An arginine on a target loop, just past the end of a β-strand, distinguished this site: it met the starting binder through both backbone hydrogen bonding and packing. The target was a zinc-ribbon domain-containing protein from the Rhizobium/Agrobacterium group, and the binder was a 74-residue miniprotein. All structures and outcomes described here were computed, not measured.

Target sequence: MNDELPKWTDKIPWLSYHKGEIACFWCPKCRKAKNYNVDSMLEVLGDISIRSLPDIVAKGAGCPDHAKTGWDRCKMEPAYDAFVKLEWSPEVKIPKGYFELGDTTIDRISEWQILHAVCRCGALRYVNKQQLLQKYGVGARTKDLERRLKCRRCKKRGLAVFIFMSEKR

Starting binder sequence: MREDIERVRAYFQAQDREILITRAYRAGDYVHFDVVVVGPAGVVFDDEPEPEAIPVTASVRLDGGVDDVQVRAR

Modelled complex:
Amino acid sequence: MNDELPKWTDKIPWLSYHKGEIACFWCPKCRKAKNYNVDSMLEVLGDISIRSLPDIVAKGAGCPDHAKTGWDRCKMEPAYDAFVKLEWSPEVKIPKGYFELGDTTIDRISEWQILHAVCRCGALRYVNKQQLLQKYGVGARTKDLERRLKCRRCKKRGLAVFIFMSEKR
Amino acid sequence: MREDIERVRAYFQAQDREILITRAYRAGDYVHFDVVVVGPAGVVFDDEPEPEAIPVTASVRLDGGVDDVQVRAR
């Protein structure tokens, strides 16, 4: 017997109640998933009703059925945990066992330094050094590349830095 | 419930994948999460394309035992 948990739309109708959160959407029909920074949405859309968001998101995501009605209509819907609050820090917190990489070139990163990137929101990801070399070349500086980082969790740019851990032997 | 969600997120983050939870329900001894796997987790370069989403169901035991996350296609 299935017990479904409440959806986010049951309680708070206005976008402004979700400041500092990430809005998450998914369409099972066109298989598109999109995440949006609520603060950015407020700047563009104003304090609209959350019930209006699926249609707006479907159009903006390029769902081919966004204008259709009836059984052919777009099925864009909020995720179960549609609004995610992330803990923000004014400074990046370096996880235990990691070290800040600093400003260097990609080719000077040692083979034993396993490269990662970490965002102020705490999102952490492995970075493949060889892919960086192939894409940006040996002389690319890590601090310049940090400006090209964005976080898929919090949807902000420029809040991530390169870090590394030592390879275990 | 919140601990269960974090167990599922950690399972996919260990595989370098970010998820969206689209539904959660209890059945038998399990909590089931309908999940969309959306691609590399966390920090990416600004020119990376959006990956295709993969729907799965991830299940954990209600009793809080030390169980692996069980994943099946949907």
């Amino acid at each position: 017997m299935n017990d479904e948990l409440p959806k986010w739309t049951d309680k708070i109708p206005w976008l402004s109640y979700h400041k500092g959160e990430i809005a998450c959407f998914w369409c099972p029909k066109c298989r598109k998933a999109k995440n949006y920074n609520v603060d950015s949405m407020l700047e563009v859309l104003g304090d609209i009703s959350i019930r209006s968001l699926p249609d707006i998101v479907a159009k903006g995501a390029g769902c081919p059925d966004h204008a259709k009605t009836g059984w052919d209509r777009c099925k864009m819907e909020p995720a179960y945990d549609a609004f995610v609050k992330l803990e923000w820090s004014p400074e990046v917190k370096i996880p235990k066992g990691y070290f800040e990489l600093g400003d260097t070139t990609i080719d000077r990163i040692s083979e034993w330094q396993i490269l990662h990137a970490v965002c102020r929101c705490g999102a952490l990801r492995y970075v493949n050094k060889q892919q960086l070399l192939q894409k940006y070349g040996v002389g690319a500086r890590t601090k310049d590349l940090e400006r090209r980082l964005k976080c898929r969790r919090c949807k902000k740019r420029g809040l991530a830095v390169f870090i590394f851990m030592s390879e275990k032997r | 419930m919140r601990e269960d969600i974090e167990r599922v997120r950690a399972y996919f983050q260990a595989q370098d994948r970010e998820i969206l939870i689209t539904r959660a329900y209890r059945a038998g001894d399990y909590v089931h999460f309908d999940v969309v796997v959306v691609g590399p987790a966390g920090v990416v370069f600004d020119d990376e394309p959006e990956p295709e989403a993969i729907p799965v169901t991830a299940s954990v035991r209600l009793d809080g035992g030390v169980d692996d996350v069980q994943v099946r296609a949907r």

Binder Gly42, Val44 and Asp46, in and around strand 3, paired with the target backbone at that arginine, Arg152, and at Lys150 and Arg148, respectively. Binder strands 1 and 2 covered another patch, around target Cys24, Trp26 and Tyr80. In each round, a script made substitutions in the best design so far, termed the reference.

## Round 1: Leu20→Val and Tyr25→Trp

Predicted affinity increased with Leu20→Val and Tyr25→Trp, both in strand 1, and the pair was retained. Leu20 had rested against target Cys24, whereas the shorter, β-branched valine met Ala33. Tyr25 had contacted target Asn2, but tryptophan found no steady partner. Binder Arg2, Ile5 and Ile21 gained contacts with target Asp81, although some contacts elsewhere were lost. Valine may have seated the strand better, but neither substitution was tested alone.

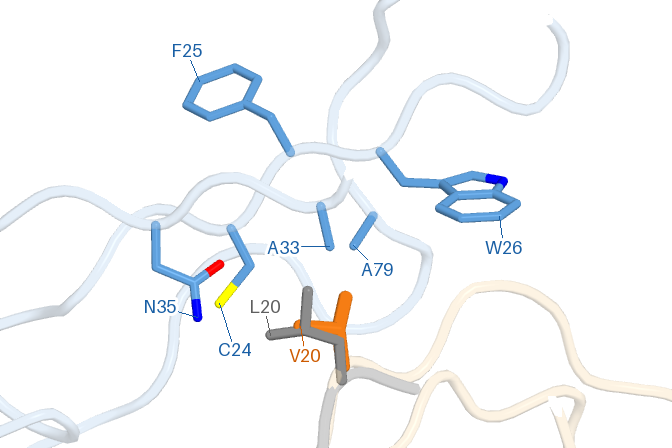
Leu20→Val, with the old side chain in gray, the new one in orange, and target Cys24, Phe25, Trp26, Ala33, Asn35 and Ala79 in blue. In every panel, a dashed line is a polar contact in that particular model; some don't hold up in repeat predictions, and the text doesn't count them.

## Round 2: Gln13→Glu and Val60→Ala

The combination of Gln13→Glu and Val60→Ala underperformed in silico and was discarded. In the reference, Gln13 in helix 1 grazed target Arg153, and Val60 in strand 4 had no persistent target contact. The variant could not be placed reliably on the target, so no new contacts were available to explain the decline.

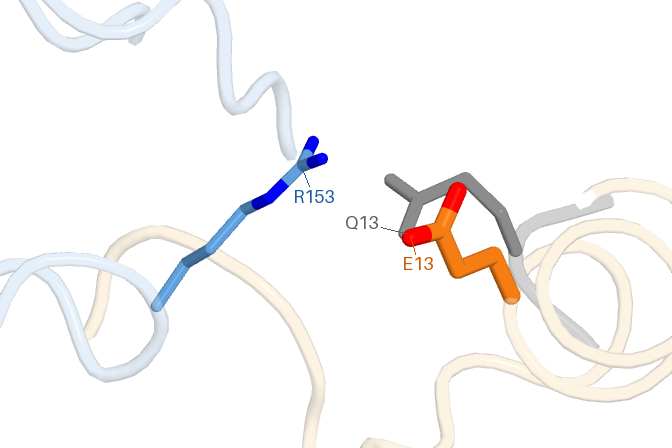
Gln13→Glu, shown with target Arg153.

## Round 3: Tyr11→Trp and Pro55→Glu

With Tyr11→Trp and Pro55→Glu, the modelled interaction became stronger, and both entered the reference. Pro55 in strand 4 had only brushed target Arg31, whereas glutamate formed a salt bridge with it. Neither aromatic residue at position 11, in helix 1, engaged the target steadily. The new charge pair was the more plausible cause, though its effect was not isolated.

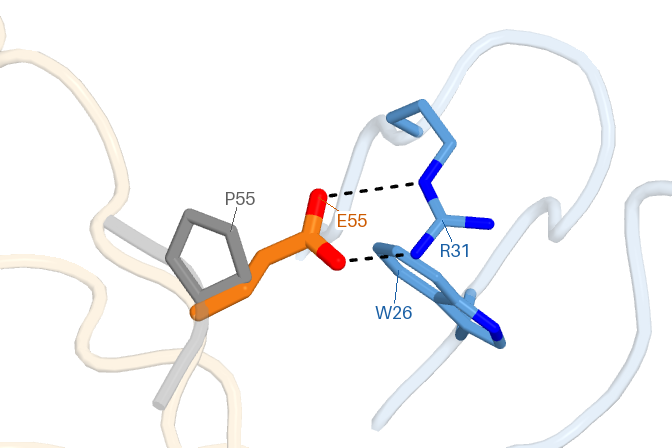
Pro55→Glu, shown with target Trp26 and Arg31.

## Round 4: Gln13→Glu

On its own, Gln13→Glu gave higher predicted affinity and was kept. Like glutamine, the glutamate made only glancing contact with target Arg153. Binder Glu18, however, exchanged its packing against Arg153 for salt bridges with target Arg152 and Lys155 and a hydrogen bond to Asn35. Added negative charge probably suited this basic loop. The decline in round 2 may therefore have depended on Val60→Ala or on the earlier background.

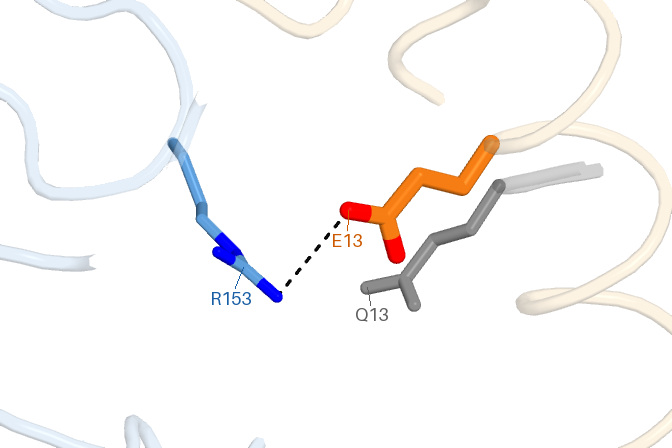
Gln13→Glu beside target Arg153.

## Round 5: Gln70→Glu

Gln70→Glu left predicted affinity essentially unchanged and was not adopted. Neither side chain at this strand 5 position held a target contact. Elsewhere, binder Asp16 and Trp25 gained packing against target Arg125 and Asn2, respectively, while binder Arg26 lost its salt bridge to target Asp3.

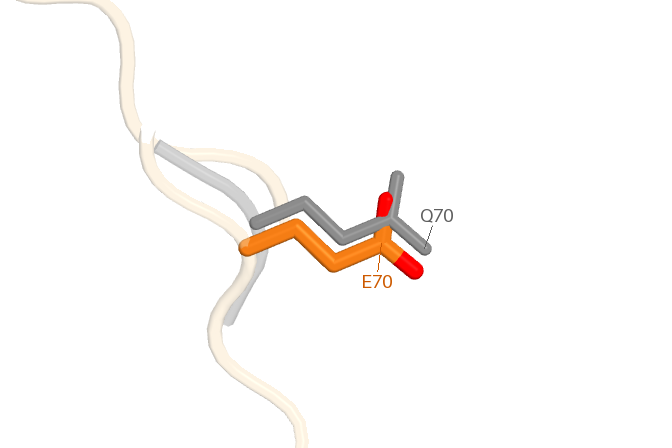
Gln70→Glu, with no target residue close enough to draw.

## Round 6: Val38→Ile

The Val38→Ile variant outperformed the reference in silico and replaced it. Both residues at this strand 2 position lay against target Ala33 and hydrogen-bonded to Arg152 through their backbone. Binder Asp16 also gained packing against target Arg125. Isoleucine adds a carbon while preserving the β-branching that suits a strand, so it may have filled the space more completely.

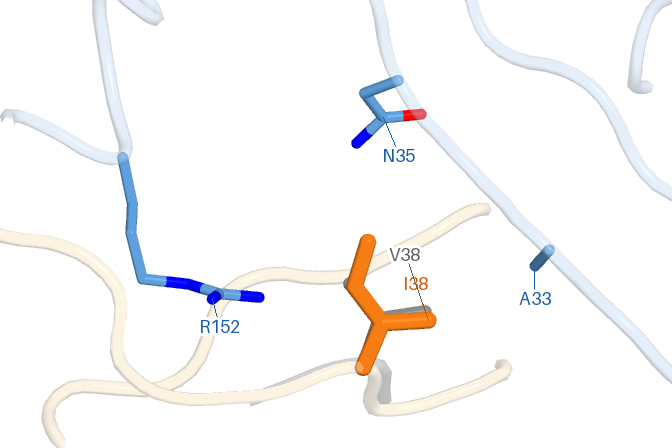
Val38→Ile, shown with target Ala33, Asn35 and Arg152.

## Round 7: Ala27→Ser and Val66→Pro

The modelled interaction was about as strong after Ala27→Ser and Val66→Pro, and neither was kept. Position 27 in strand 1 and position 66 in a loop lacked stable target contacts before and after. A hydrogen bond from binder Asp47 to target Tyr136 disappeared without evident cost.

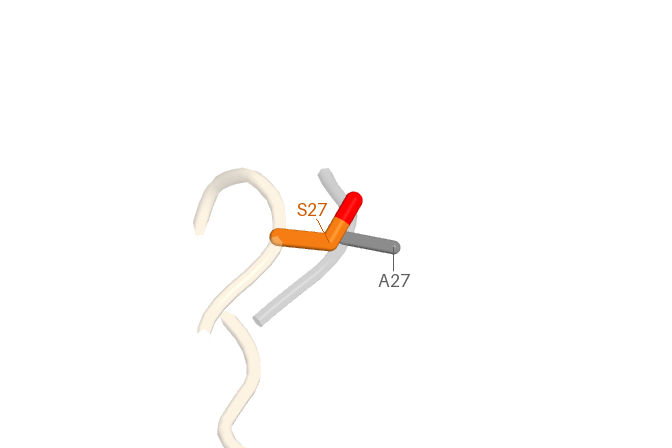
Ala27→Ser, with no target residue within drawing range.

## Round 8: Gln70→Glu

Retested on the reference containing Ile38, Gln70→Glu again made no appreciable difference to predicted affinity and was set aside. Position 70 still had no target partner, although binder Asp46 gained a salt bridge with target Arg148. Extra negative charge apparently offered little away from the target's basic residues.

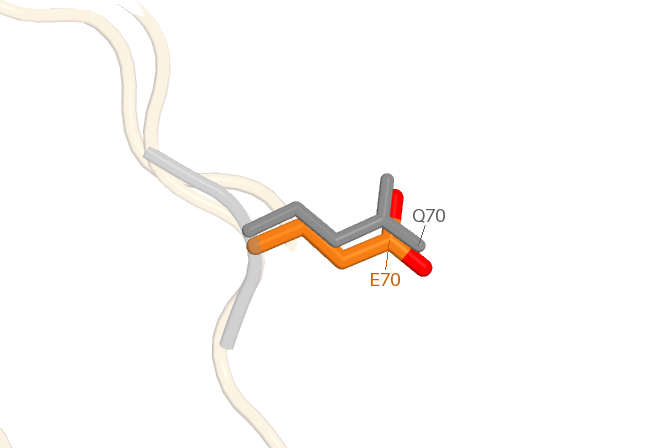
Gln70→Glu, with the target too distant to be drawn.

## Round 9: Val60→Ala

Val60→Ala alone performed on a par with the reference in silico, so valine stayed. Neither residue engaged the target from strand 4. Thus neither substitution from round 2 was harmful singly in a later background, leaving either their combination or the earlier sequence context as a possible cause of that result.

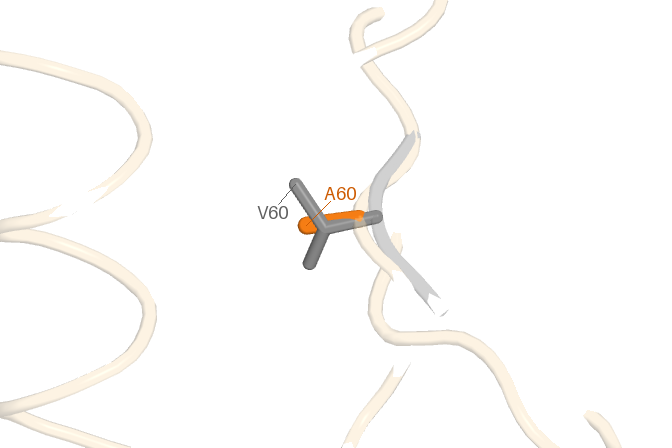
Val60→Ala, with no target residue near enough to show.

## Round 10: Arg74→Gln

Predicted affinity held steady with Arg74→Gln, which was not carried forward. The binder's C-terminal arginine had lain near the similarly charged target Arg31. Glutamine removed that pairing without forming a contact of its own, and binder Asp46 gained a salt bridge with target Arg148. Any repulsion at this terminus was probably minor.

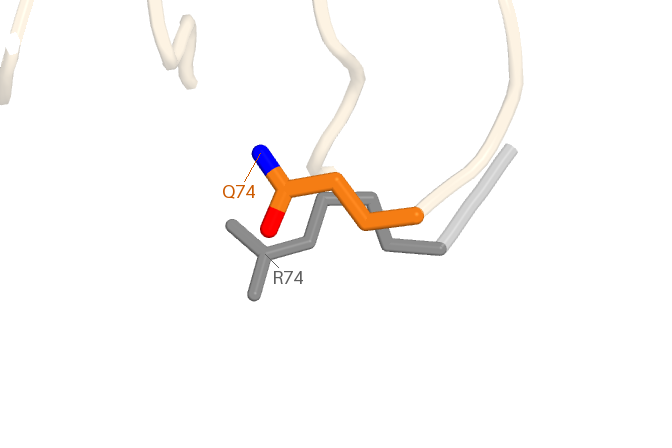
Arg74→Gln, with no target residue close enough to appear.

## Round 11: Phe45→Leu and Glu48→Asp

Together, Phe45→Leu and Glu48→Asp gave similar predicted affinity, and the reference stood. In strand 3, leucine preserved phenylalanine's contacts with target Leu132, Tyr136, Arg148 and Leu149 but did not reach Phe162. In the following loop, Glu48 had skimmed target Arg125, whereas aspartate formed a salt bridge with Lys135. Leucine may have been sufficient, or new contacts, including those of binder Asp46 and Asp47, may have offset the lost packing.

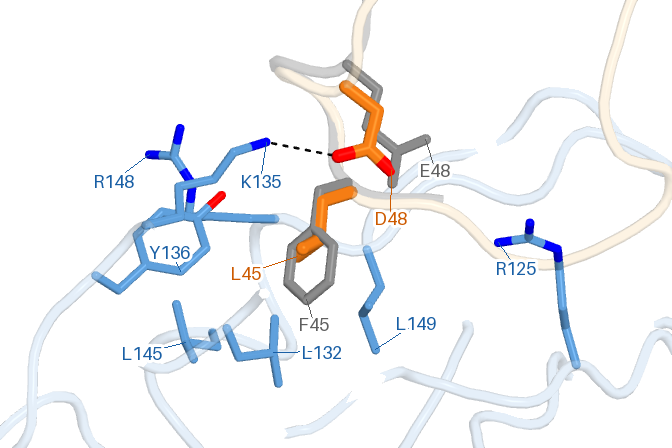
Phe45→Leu and Glu48→Asp, shown with target Arg125, Leu132, Lys135, Tyr136, Leu145, Arg148 and Leu149.

## Round 12: Val37→Ile

Val37→Ile neither strengthened nor weakened the modelled interaction appreciably and was dropped. The chemical change matched that at neighbouring position 38, but neither residue here contacted the target steadily. Adjacent strand side chains point to opposite faces of a sheet, which probably accounted for the difference.

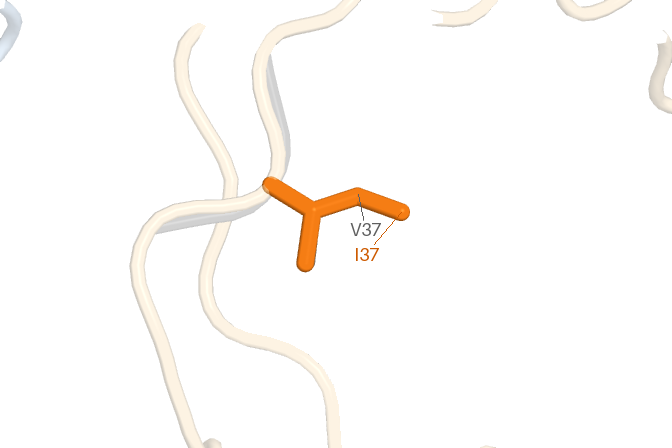
Val37→Ile, with no target residue within drawing distance.

## Round 13: Ala27→Ser

Tested singly, Ala27→Ser was neutral in silico and was not retained. The added hydroxyl found no lasting target partner, just as alanine had none. Binder Phe45 picked up a contact with target Val127, without apparent benefit.

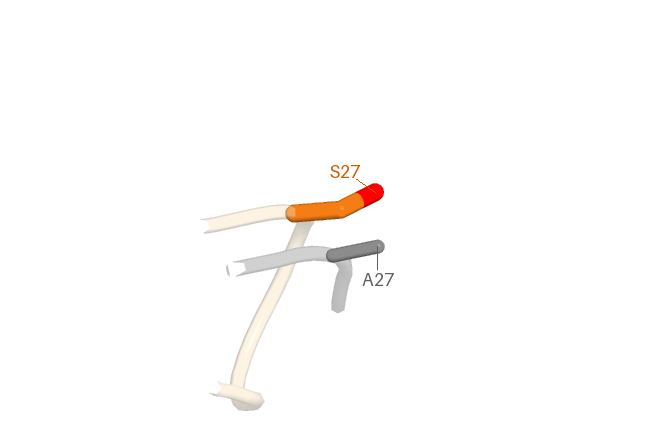
Ala27→Ser, with the target too far away to show.

## Round 14: Val20→Ser

Predicted affinity decreased sharply with Val20→Ser, and valine was kept. Valine had nestled against target Ala33, whereas serine made only tenuous contacts with Cys24, Phe25, Ala33, Asn35 and Ala79. Binder Glu18 lost its salt bridge with target Arg152, and Met1 and Ile5 lost some packing. New salt bridges elsewhere did not compensate. Since leucine and valine were both accommodated, serine was probably too small and polar for this largely nonpolar patch.

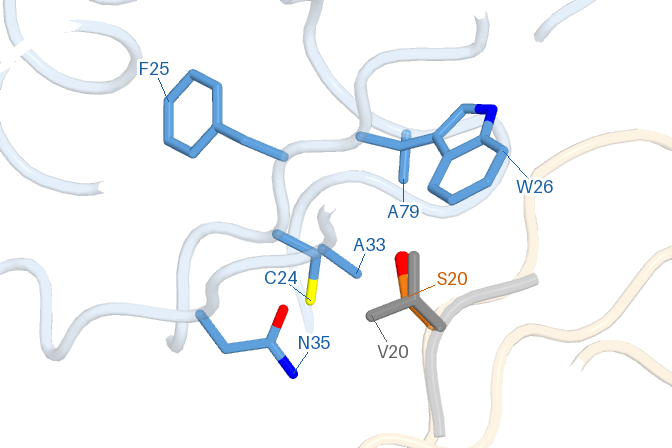
Val20→Ser among target Cys24, Phe25, Trp26, Ala33, Asn35 and Ala79.

## Round 15: Pro40→Glu and Ala53→Glu

The loop substitutions Pro40→Glu and Ala53→Glu weakened the modelled interaction and were rejected. Pro40 had lain against target Arg125 and Arg152, with a backbone hydrogen bond to the latter; glutamate made only a salt bridge with Arg125. Position 53 traded a faint contact with target Arg31 for a hydrogen bond to the Ala33 backbone.

Binder Glu48 also gained a salt bridge with target Arg125, but binder Asp16 and Glu18 lost theirs with Arg125 and Arg152, respectively. Competition among acidic groups or loss of proline's rigidity could have contributed, though the substitutions were not separated.

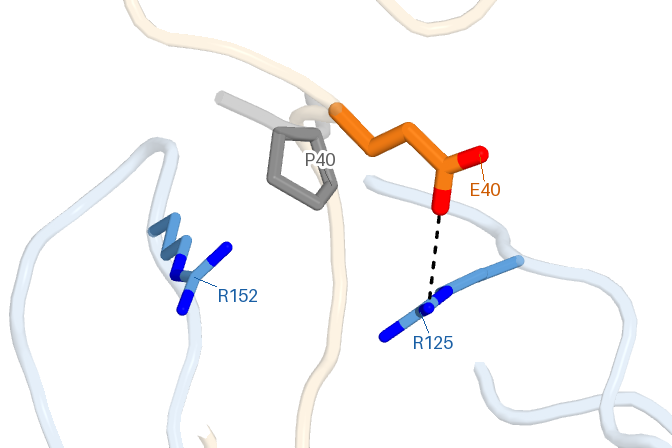
Pro40→Glu, shown with target Arg125 and Arg152.

## The final design and the target's preferences

The best design was the reference established in round 6. It carried Tyr11→Trp, Gln13→Glu, Leu20→Val, Tyr25→Trp, Val38→Ile and Pro55→Glu. Its interface was modelled confidently, and its predicted affinity was far higher than that of the starting binder.

Final binder sequence: MREDIERVRAWFEAQDREIVITRAWRAGDYVHFDVVVIGPAGVVFDDEPEPEAIEVTASVRLDGGVDDVQVRAR

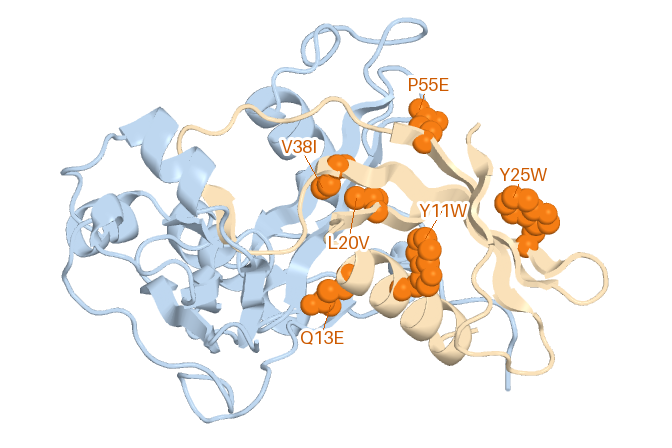
The final complex, with the target in pale blue, the binder in pale orange and the side chains that differ from the start as orange spheres.

The predictions favored a binder that combined backbone pairing, nonpolar packing and well-placed acidic groups. Binder Ile21, Gly42, Val44 and Asp46 supplied the pairing, while Val43 and Phe45 provided hydrophobic contacts; leucine was tolerated at position 45 alongside Asp48. Against target Ala33, the preferred designs placed β-branched hydrophobic residues, Val20 and Ile38, with Thr22 and Val36 covering target Trp26.

Acidic binder residues were favored where they faced basic target residues: Glu13 formed a salt bridge with Arg153 in the final model, as did Asp16 with Arg125, Glu18 with Arg152 and Lys155, Asp46 with Arg157, Asp47 with Lys135 and Arg148, and Glu55 with Arg31. Substitutions confined to positions away from the interface brought no predicted gain. The predictions argued against combining glutamates at positions 40 and 53 and, most strongly, against a small polar side chain at position 20.